# Mutating a nanobody against a bacterial DUF1653 protein

The starting design is a nanobody (VHH) modelled against a bacterial DUF1653 domain-containing protein.

Target sequence: MTETEARALATHRHYKGGLYRVIGVARHSETEEAMIVYEHLWPHERGLWVRPAAMFNETLADGTPRFAPLDIPL

Starting design: QVQLVESGGGLVQAGASLRLSCAASGSLSGIIILYMGWYRQAPGKQRELVAAISGGSDSTNYADSVKGRFTISRDRAKNMVYLQMNSLKPEDTAVYYCNFNYISDWELVGSWGQGTQVTVSS

Backbone model:
Amino acid sequence: MTETEARALATHRHYKGGLYRVIGVARHSETEEAMIVYEHLWPHERGLWVRPAAMFNETLADGTPRFAPLDIPL
Amino acid sequence: QVQLVESGGGLVQAGASLRLSCAASGSLSGIIILYMGWYRQAPGKQRELVAAISGGSDSTNYADSVKGRFTISRDRAKNMVYLQMNSLKPEDTAVYYCNFNYISDWELVGSWGQGTQVTVSS
């Protein structure tokens, strides 16, 4: 999809510039840890990803959020 | 559910300052806050993100139009989120909404306040 199409769907921007949509939360079957389920929209191939909520929420060493919220709220 | 109440809006002159407050209450135990933010919506325009603060690390991000003029902050003990708005311009006129995005019982939840009007006259 184009960047314009992805911006119409994206909830977050990754610090490397990619556009993502948080889809929901899953429960890890072994640990019961909350896992963020999210979709890579742009650039390149789309795909589904999971990450522990704490890691999704993390800030890089320079204070930049790994995933920054955009105009579309969750 | 988390319940949110905004306050601090009003009518001010261009160049003035306002501080918006957002009080969070309700079922706050056991939730994982992803982020809290201030959104605004002017008549005839789409709602836009003004500022966000991470639930975990307190890292912040801002809309380009407010960067350097607005500051988001929080008080973790009081469950408060603030928006300090300096050097206000007529284009900042909007209804301002507080928003919490969090996980409760393995569900993603967005809670919103009722909004507070900010009007900036020239």
């Amino acid at each position: 999809m184009t960047e314009t199409e992805a911006r119409a769907l994206a909830t977050h921007r990754h610090y490397k510039g990619g556009l993502y949509r948080v889809i929901g939360v899953a429960r890890h079957s072994e640990t019961e840890e909350a896992m963020i389920v999210y979709e890579h929209l742009w650039p390149h191939e789309r795909g589904l990803w999971v990450r522990p909520a704490a890691m999704f929420n993390e800030t890089l060493a320079d204070g930049t959020p790994r995933f920054a919220p955009l105009d579309i709220p969750l | 559910q988390v319940q949110l109440v905004e306050s601090g809006g009003g009518l001010v002159q261009a160049g003035a300052s306002l501080r918006l407050s957002c009080a969070a209450s309700g079922s706050l135990s056991g939730i994982i806050i992803l982020y809290m933010g201030w959104y605004r919506q002017a008549p005839g325009k789409q709602r836009e993100l003004v500022a966000a603060i991470s639930g975990g690390s307190d890292s912040t991000n801002y809309a380009d139009s407010v960067k350097g003029r607005f500051t988001i902050s929080r008080d973790r003990a009081k469950n408060m989120v603030y928006l300090q708005m300096n050097s206000l311009k007529p284009e900042d006129t909007a209804v301002y909404y507080c928003n919490f995005n969090y996980i409760s019982d393995w569900e993603l939840v967005g809670s919103w306040g009722q909004g507070t009007q900010v009007t900036v006259s020239s």

Residues are numbered sequentially along each chain, not by an antibody scheme. All structures and binding outcomes here are computed predictions, and none is measured.

The nanobody's Tyr35, Tyr39, Leu49, Ala52, Asn101 and Trp112 gather around the target's C-terminal stretch, Pro69 to Leu74. In CDR3, Ile103, Trp106 and Leu108 cover target strand residues Gly24, Val25, Arg27 and Ala34. In CDR1, the Ile33 backbone hydrogen-bonds to target Asn57, while the CDR2 residues Ser57 and Ser59 hydrogen-bond to target Thr59. This design is the current lead at the outset, and each candidate is built from the current lead and compared with it.

## Ala52 to Phe, Gly56 to His

With Phe52 and His56, the predicted hold on the target is much looser. The phenyl ring extends the alanine's contact with target Pro69 to Pro65 and Ala68, but His56 only grazes the target's helix at Ala54 and Asn57. Binder Tyr35 shifts away from target Leu74, and Ser57 loses its hydrogen bond to target Thr59. Added packing in CDR2 comes with disturbance elsewhere.

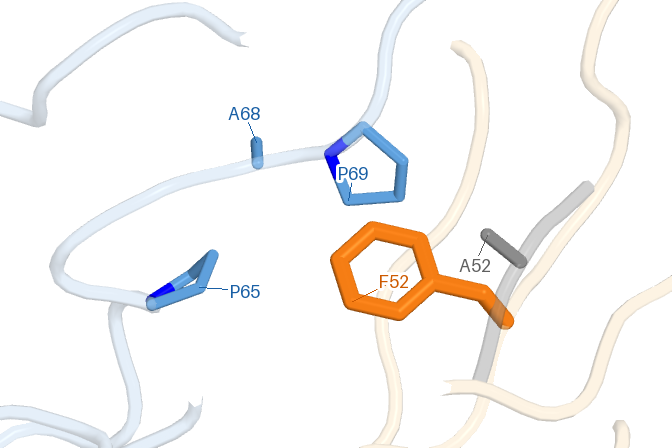
Ala52 to Phe beside target Pro65, Ala68 and Pro69, with the old side chain gray, the new one orange and target residues blue. Only one of the repeated predictions is pictured each time, with dashes for its possible hydrogen bonds; only those that persist from model to model count as bonds in the text.

## Ser54 to Pro, Gly56 to His

Next to the current lead, the Pro54/His56 candidate is predicted to bind far worse. Both original CDR2 residues only brush target Asn57, and the candidate has no reliable pose. His56 is common to both candidates so far, hinting that this loop needs glycine's small size or backbone freedom.

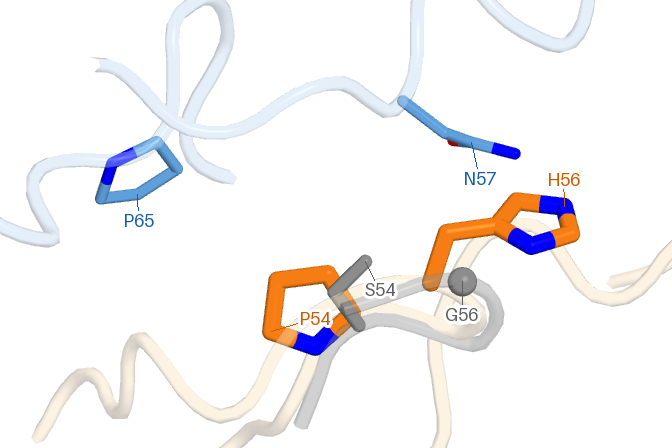
Gly56 to His and Ser54 to Pro near target Asn57 and Pro65.

## Ile33 to Tyr, Leu108 to Ala

The Tyr33/Ala108 candidate is expected to bind much more weakly than the current lead. It cannot be placed with confidence. Alanine shortens the CDR3 side chain that covers target Gly24 and Val25, while tyrosine adds bulk where the CDR1 backbone bonds to target Asn57. Either could be responsible.

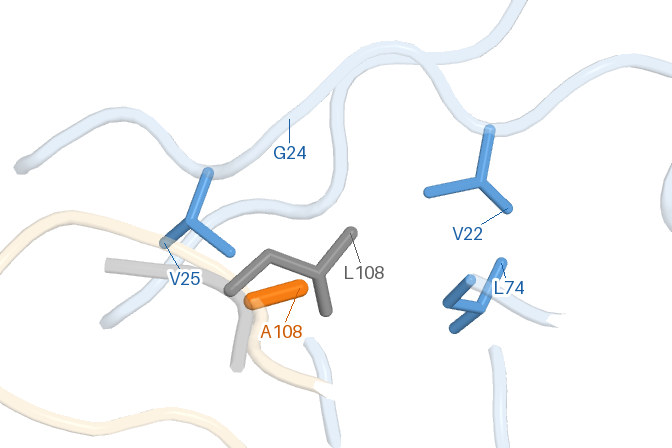
Leu108 to Ala, overlaid on the earlier design's pose, with target Val22, Gly24, Val25 and Leu74.

## Ala52 to Phe, Gly56 to His, Ile103 to Val

Phe52, His56 and Val103 together loosen the predicted hold considerably. Val103 keeps the isoleucine's contact with target Val25, and Phe52 again spans target Pro65, Ala68 and Pro69. However, binder Tyr35 leaves target Leu74, and Asn61 loses its bond to the target's Pro69 backbone. Shortening residue 103 does not rescue the Phe52/His56 pair.

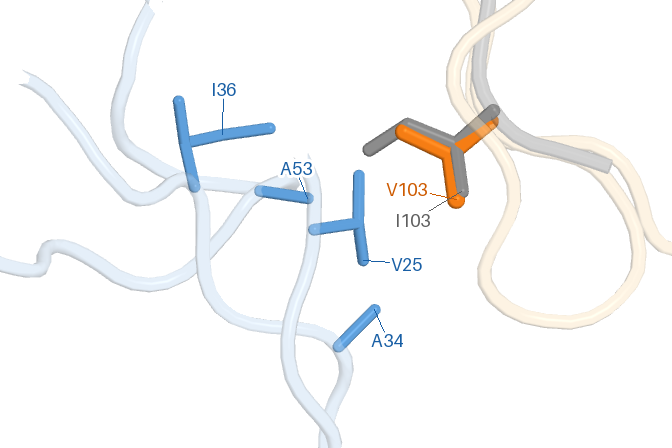
Ile103 to Val among target Val25, Ala34, Ile36 and Ala53.

## Ile33 to Val, Tyr35 to Ser, Asn61 to Leu

Against the current lead, the Val33/Ser35/Leu61 candidate binds far worse in prediction. No dependable pose emerges. Serine removes the ring lying against target Pro69 and Leu74, and leucine cannot reproduce Asn61's hydrogen bond to the target's Pro69 backbone. These losses are plausible causes, though Val33 may contribute.

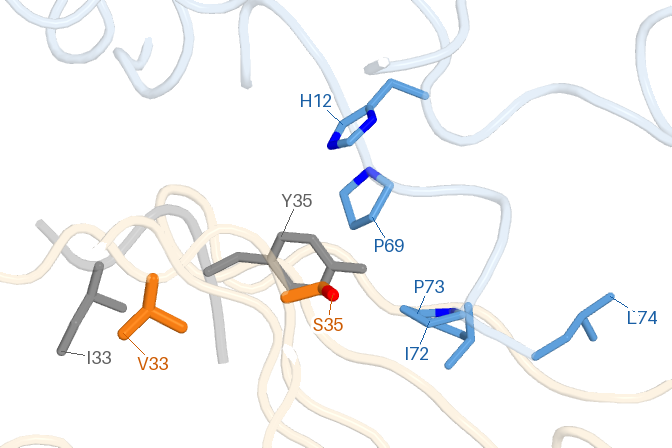
Tyr35 to Ser and Ile33 to Val, with target His12, Pro69 and Leu74.

## Tyr35 to Arg, Ser57 to Phe, Ser59 to Glu

Much weaker binding is predicted for the Arg35/Phe57/Glu59 candidate. Its position on the target is uncertain. Arginine brings a flexible, charged chain to the nonpolar target residues Pro69 and Leu74, and much larger residues replace the serines bonded to target Thr59.

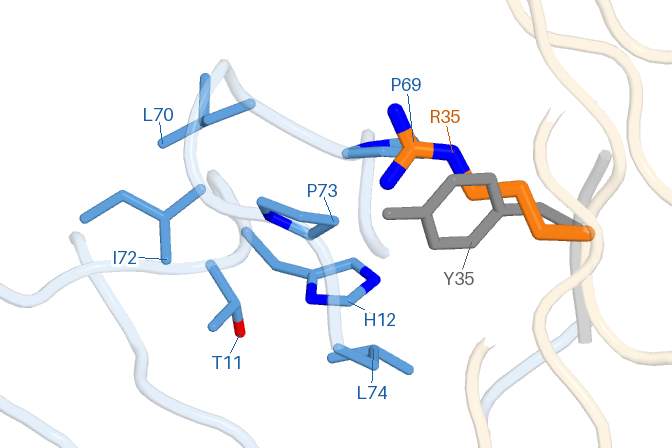
Tyr35 to Arg, overlaid on the earlier design's pose, near target His12, Pro69 and Leu74.

## Ala52 to Leu, Ser59 to His

With Leu52 and His59, the modelled grip is far looser. There is no trustworthy pose to inspect. Branched leucine may fit poorly against target Pro69, or histidine may be too large where serine meets target Thr59.

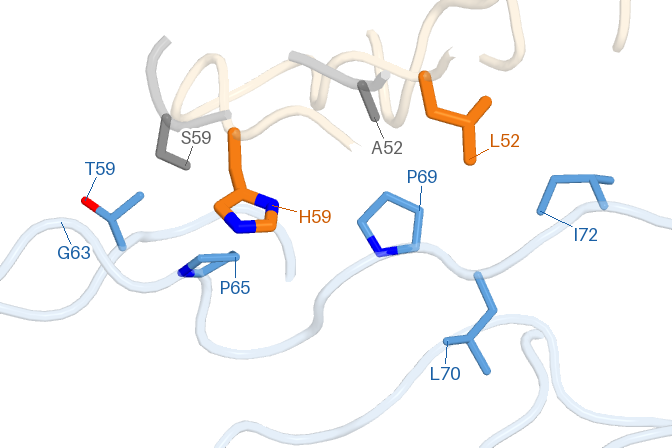
Ser59 to His and Ala52 to Leu near target Thr59, Gly63, Pro65 and Pro69.

## Tyr35 to Asn, Ser59 to Tyr

Compared with the current lead, the Asn35/Tyr59 candidate is predicted to bind much worse. It also finds no settled pose. Asparagine offers target Pro69 and Leu74 little nonpolar surface, and tyrosine may crowd target Thr59. The starting design remains the current lead.

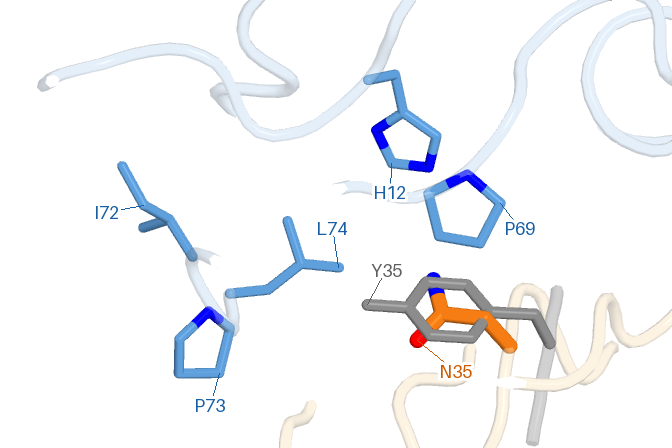
Tyr35 to Asn beside target His12, Pro69 and Leu74.

## Ala52 to Phe, Ser54 to Pro, Ser104 to Lys

The Phe52/Pro54/Lys104 candidate is expected to bind more strongly than the current lead. Phe52 covers target Pro65, Ala68 and Pro69, and Pro54 rests on target Thr59 and Pro65, where the serine only skimmed target Asn57. Binder Ser57 and Ser59 give up their bonds to target Thr59, and Ser59 instead bonds to the target's Gly63 backbone. Residue 104 makes no lasting contact before or after.

Nonpolar packing around target Pro65 probably repays the lost hydrogen bonds, although no mutation is tested alone. Phe52 and Pro54 each appeared earlier alongside His56, which strengthens the case against that histidine. All three mutations carry forward.

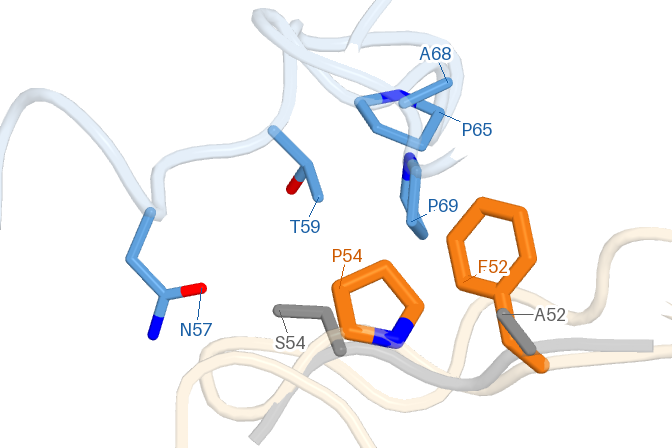
Ala52 to Phe and Ser54 to Pro with target Thr59, Pro65, Ala68 and Pro69.

## Tyr35 to Phe, Asn101 to Ser

Phe35 and Ser101 make the predicted hold much looser. Phe35 keeps target Pro69 but loses target Leu74, which Ser101 still touches from CDR3. The tyrosine hydroxyl may help seat the ring by the target's C-terminus, though the serine could share the blame.

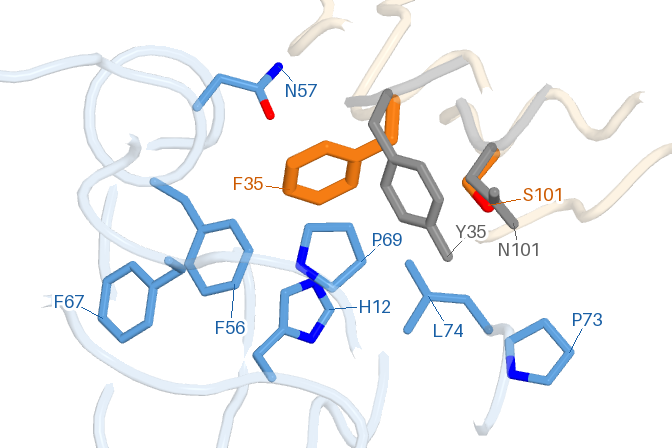
Tyr35 to Phe and Asn101 to Ser near target Pro69, Pro73 and Leu74.

## Tyr35 to Trp, Asn101 to Leu

Beside the current lead, the Trp35/Leu101 candidate is predicted to bind far worse. Its pose is unresolved. Both positions contact target Leu74 in the lead, so a larger ring and a bulky hydrophobic neighbour may overfill that space.

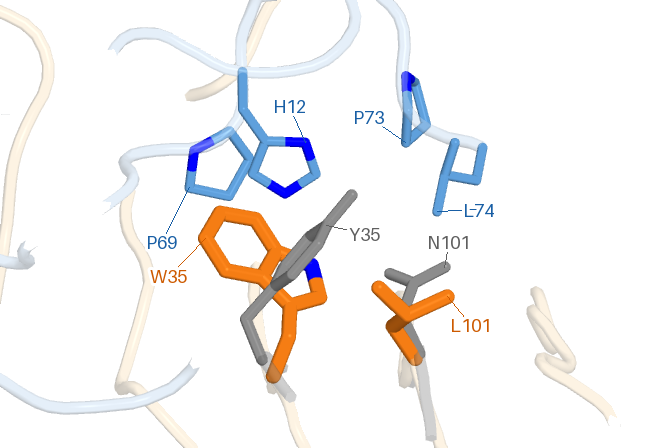
Tyr35 to Trp and Asn101 to Leu near target Pro69, Pro73 and Leu74.

## Asn101 to Ala, Trp106 to Tyr

Stronger binding than the current lead's is predicted for the Ala101/Tyr106 candidate. Ala101 still touches target Leu74, and binder Tyr35 gains a hydrogen bond to that residue's backbone, perhaps because alanine leaves it room. Tyr106 retains the tryptophan's packing on target Arg27 and Ala34 and its bond to the target's Glu32 backbone, adding contact with target Val25 and Glu32. Either mutation could supply the gain, and both join the current lead.

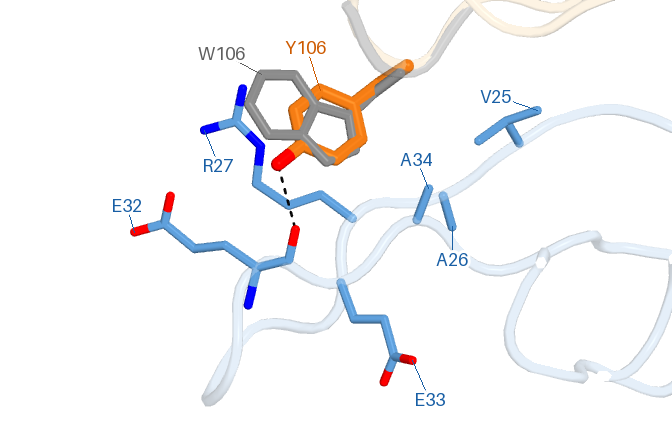
Trp106 to Tyr against target Val25, Arg27, Glu32 and Ala34.

## Phe52 to Ala, Ala101 to Gln

With Ala52 and Gln101, the computed hold slackens sharply. Alanine abandons target Pro65 and Ala68 and scarcely reaches Pro69, and binder Pro54 loses target Thr59. Gln101 still contacts target Leu74, but Tyr35's bond there disappears. This fits a preference for a ring at 52 and a small residue at 101.

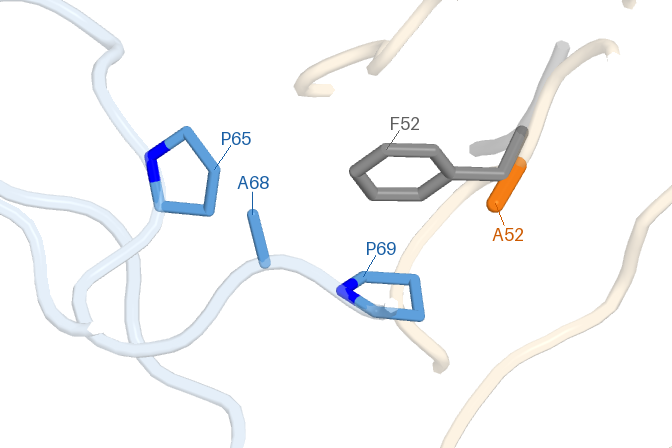
Phe52 to Ala beside target Pro65, Ala68 and Pro69.

## Ser59 to Asp, Asn99 to Ser, Gly110 to Thr

Relative to the current lead, the Asp59/Ser99/Thr110 candidate is predicted to bind much worse. Asp59 bonds to target Thr59 instead of the Gly63 backbone, and binder Pro54 slips off target Pro65. In CDR3, Ser99 loses a faint contact with target Pro73. Thr110 gains a bond to the target's Leu74 backbone while Tyr35 loses its own, so the new hydrogen bonds seem to displace more useful interactions.

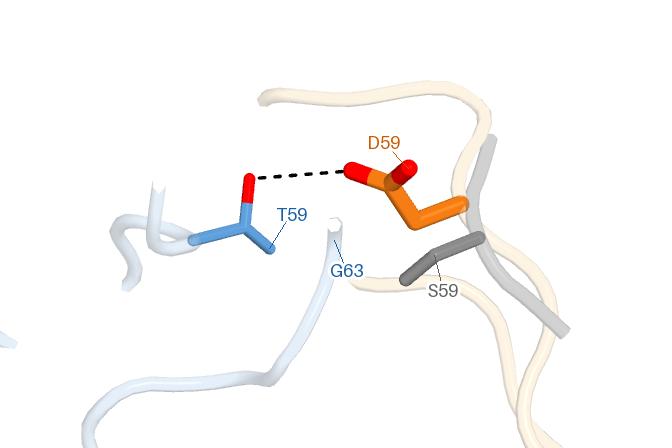
Ser59 to Asp near target Thr59 and Gly63.

## Ile32 to Gly, Leu108 to Lys

The Gly32/Lys108 candidate should, by prediction, bind far more weakly. It has no convincing pose. In the lead, Leu108 lies against target Leu74, a nonpolar contact that charged lysine may serve poorly. Glycine removes only light contacts with target Ala34 and Ala53, but could make CDR1 too flexible.

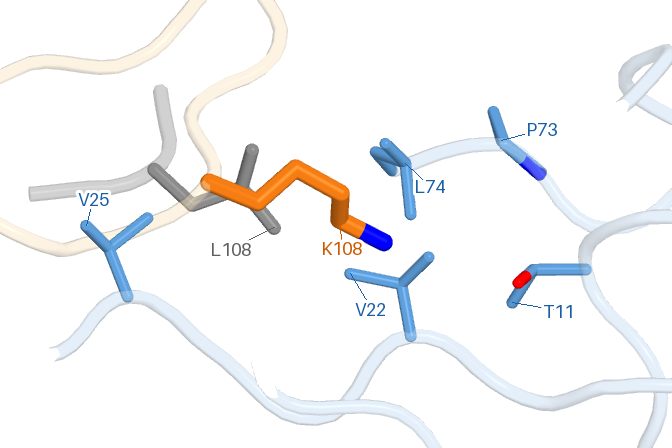
Leu108 to Lys, overlaid on the earlier design's pose, near target Val22, Val25 and Leu74.

## Phe52 to Met, Ala101 to Lys, Tyr106 to Val

Met52, Lys101 and Val106 leave the predicted hold far looser. The candidate cannot be positioned reliably. It lacks the rings covering the target's Pro65 and Arg27 patches and puts a long, charged chain beside target Leu74. These effects cannot be separated.

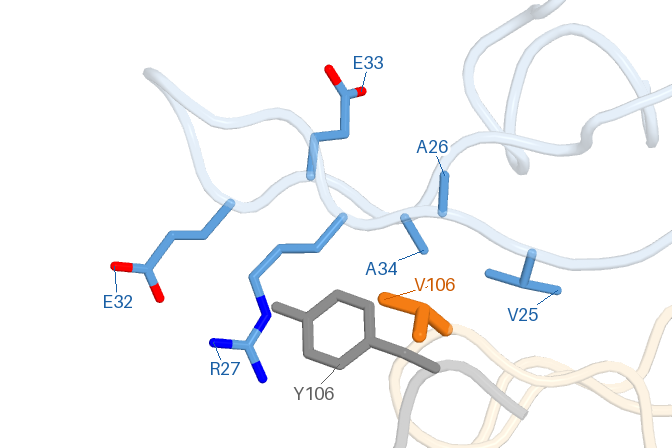
Tyr106 to Val, overlaid on the earlier design's pose, with target Val25, Arg27, Glu32 and Ala34.

## Ile32 to Arg, Ser59 to Thr

Next to the current lead, the Arg32/Thr59 candidate is predicted to bind about equally well. Arg32 lies along target Ala53 and Ala54, where isoleucine made little contact. The new threonine still touches target Gly63 but lacks the serine's hydrogen bond. Small gains and losses may cancel, and neither mutation is kept.

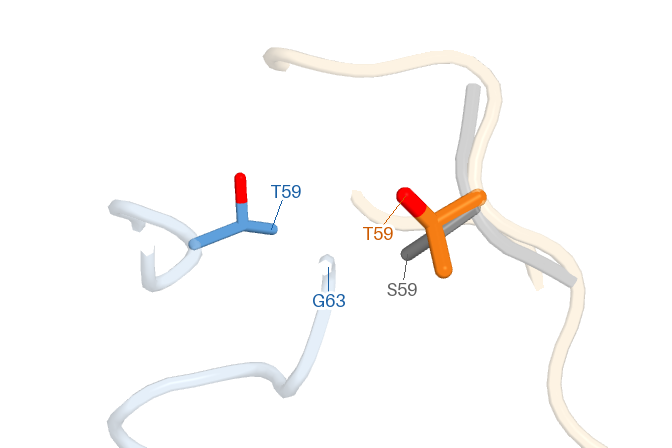
Binder Ser59 to Thr near target Thr59 and Gly63.

## Ile103 to Val, Tyr106 to Trp

The Val103/Trp106 candidate is expected to bind more strongly than the current lead. Val103 keeps target Val25 but releases Ile36. Trp106 covers target Arg27 and Ala34 and preserves the bond to the Glu32 backbone. Over in CDR2, Gly56 gains a backbone-to-backbone hydrogen bond with target Asn57.

Packing around the mutations decreases, so local contacts do not explain the gain. The shorter valine may let the nanobody settle differently. Both mutations carry forward.

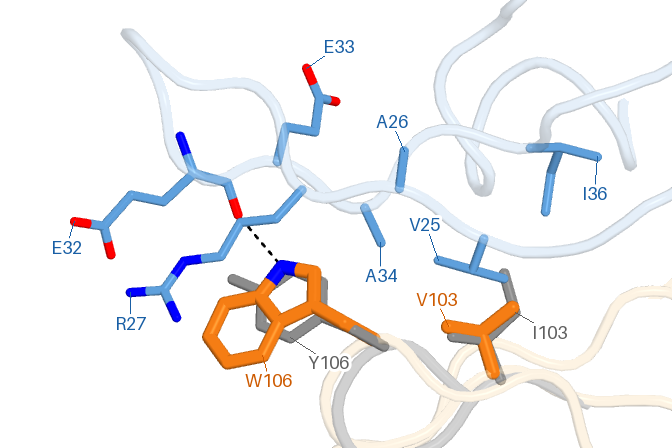
Tyr106 to Trp and Ile103 to Val with target Val25, Arg27, Ala34 and Ile36.

## Ile33 to Leu, Trp106 to Asp

With Leu33 and Asp106, the predicted hold is much looser. Leu33 preserves the backbone bond to target Asn57. Asp106 forms a salt bridge with target Arg27, but gives up the ring's packing on Arg27 and Ala34 and the bond to the target's Glu32 backbone. The charge pair appears to be a poor substitute for an aromatic surface.

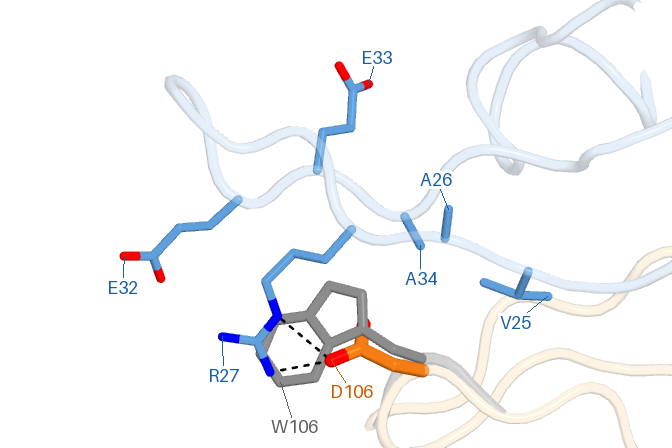
Trp106 to Asp near target Arg27, Glu32 and Ala34.

## The final design

The best design overall is the Val103/Trp106 candidate. It differs from the start by Ala52 to Phe, Ser54 to Pro, Asn101 to Ala, Ile103 to Val and Ser104 to Lys. It is predicted to bind far better than the start, with a confidently modelled interface.

Final sequence: QVQLVESGGGLVQAGASLRLSCAASGSLSGIIILYMGWYRQAPGKQRELVAFIPGGSDSTNYADSVKGRFTISRDRAKNMVYLQMNSLKPEDTAVYYCNFAYVKDWELVGSWGQGTQVTVSS

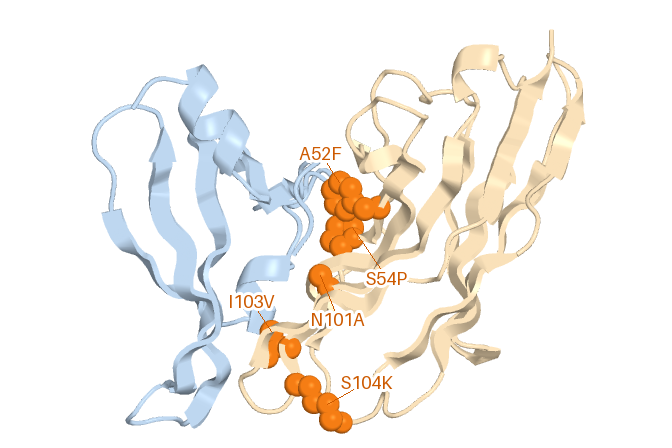
The final complex, with the target pale blue, the binder pale orange and side chains that differ from the start as orange spheres.

## What this target wants from a binder

Along the target's Pro69 to Leu74 stretch, the predictions favor Tyr35 for both packing and hydrogen bonding, a small Ala101, and a nonpolar Leu108. The framework residues Tyr39, Leu49 and Trp112 also hold this stretch, but are never varied.

Around target Pro65, they favor Phe52 and Pro54, with a small, uncharged residue at binder position 59. Gly56 and Ile33 meet target Asn57 through their backbones. On the target's strands, the favored arrangement is a compact hydrophobic residue at 103 against Val25 and an aromatic Trp or Tyr at 106 over Arg27 and Ala34.

The predictions argue against replacing Tyr35, putting histidine at 56, placing bulky or charged residues at 59 or 101, and trading the ring at 106 for a salt bridge. Because mutations are always combined, these preferences are inferred from recurring patterns rather than established one at a time.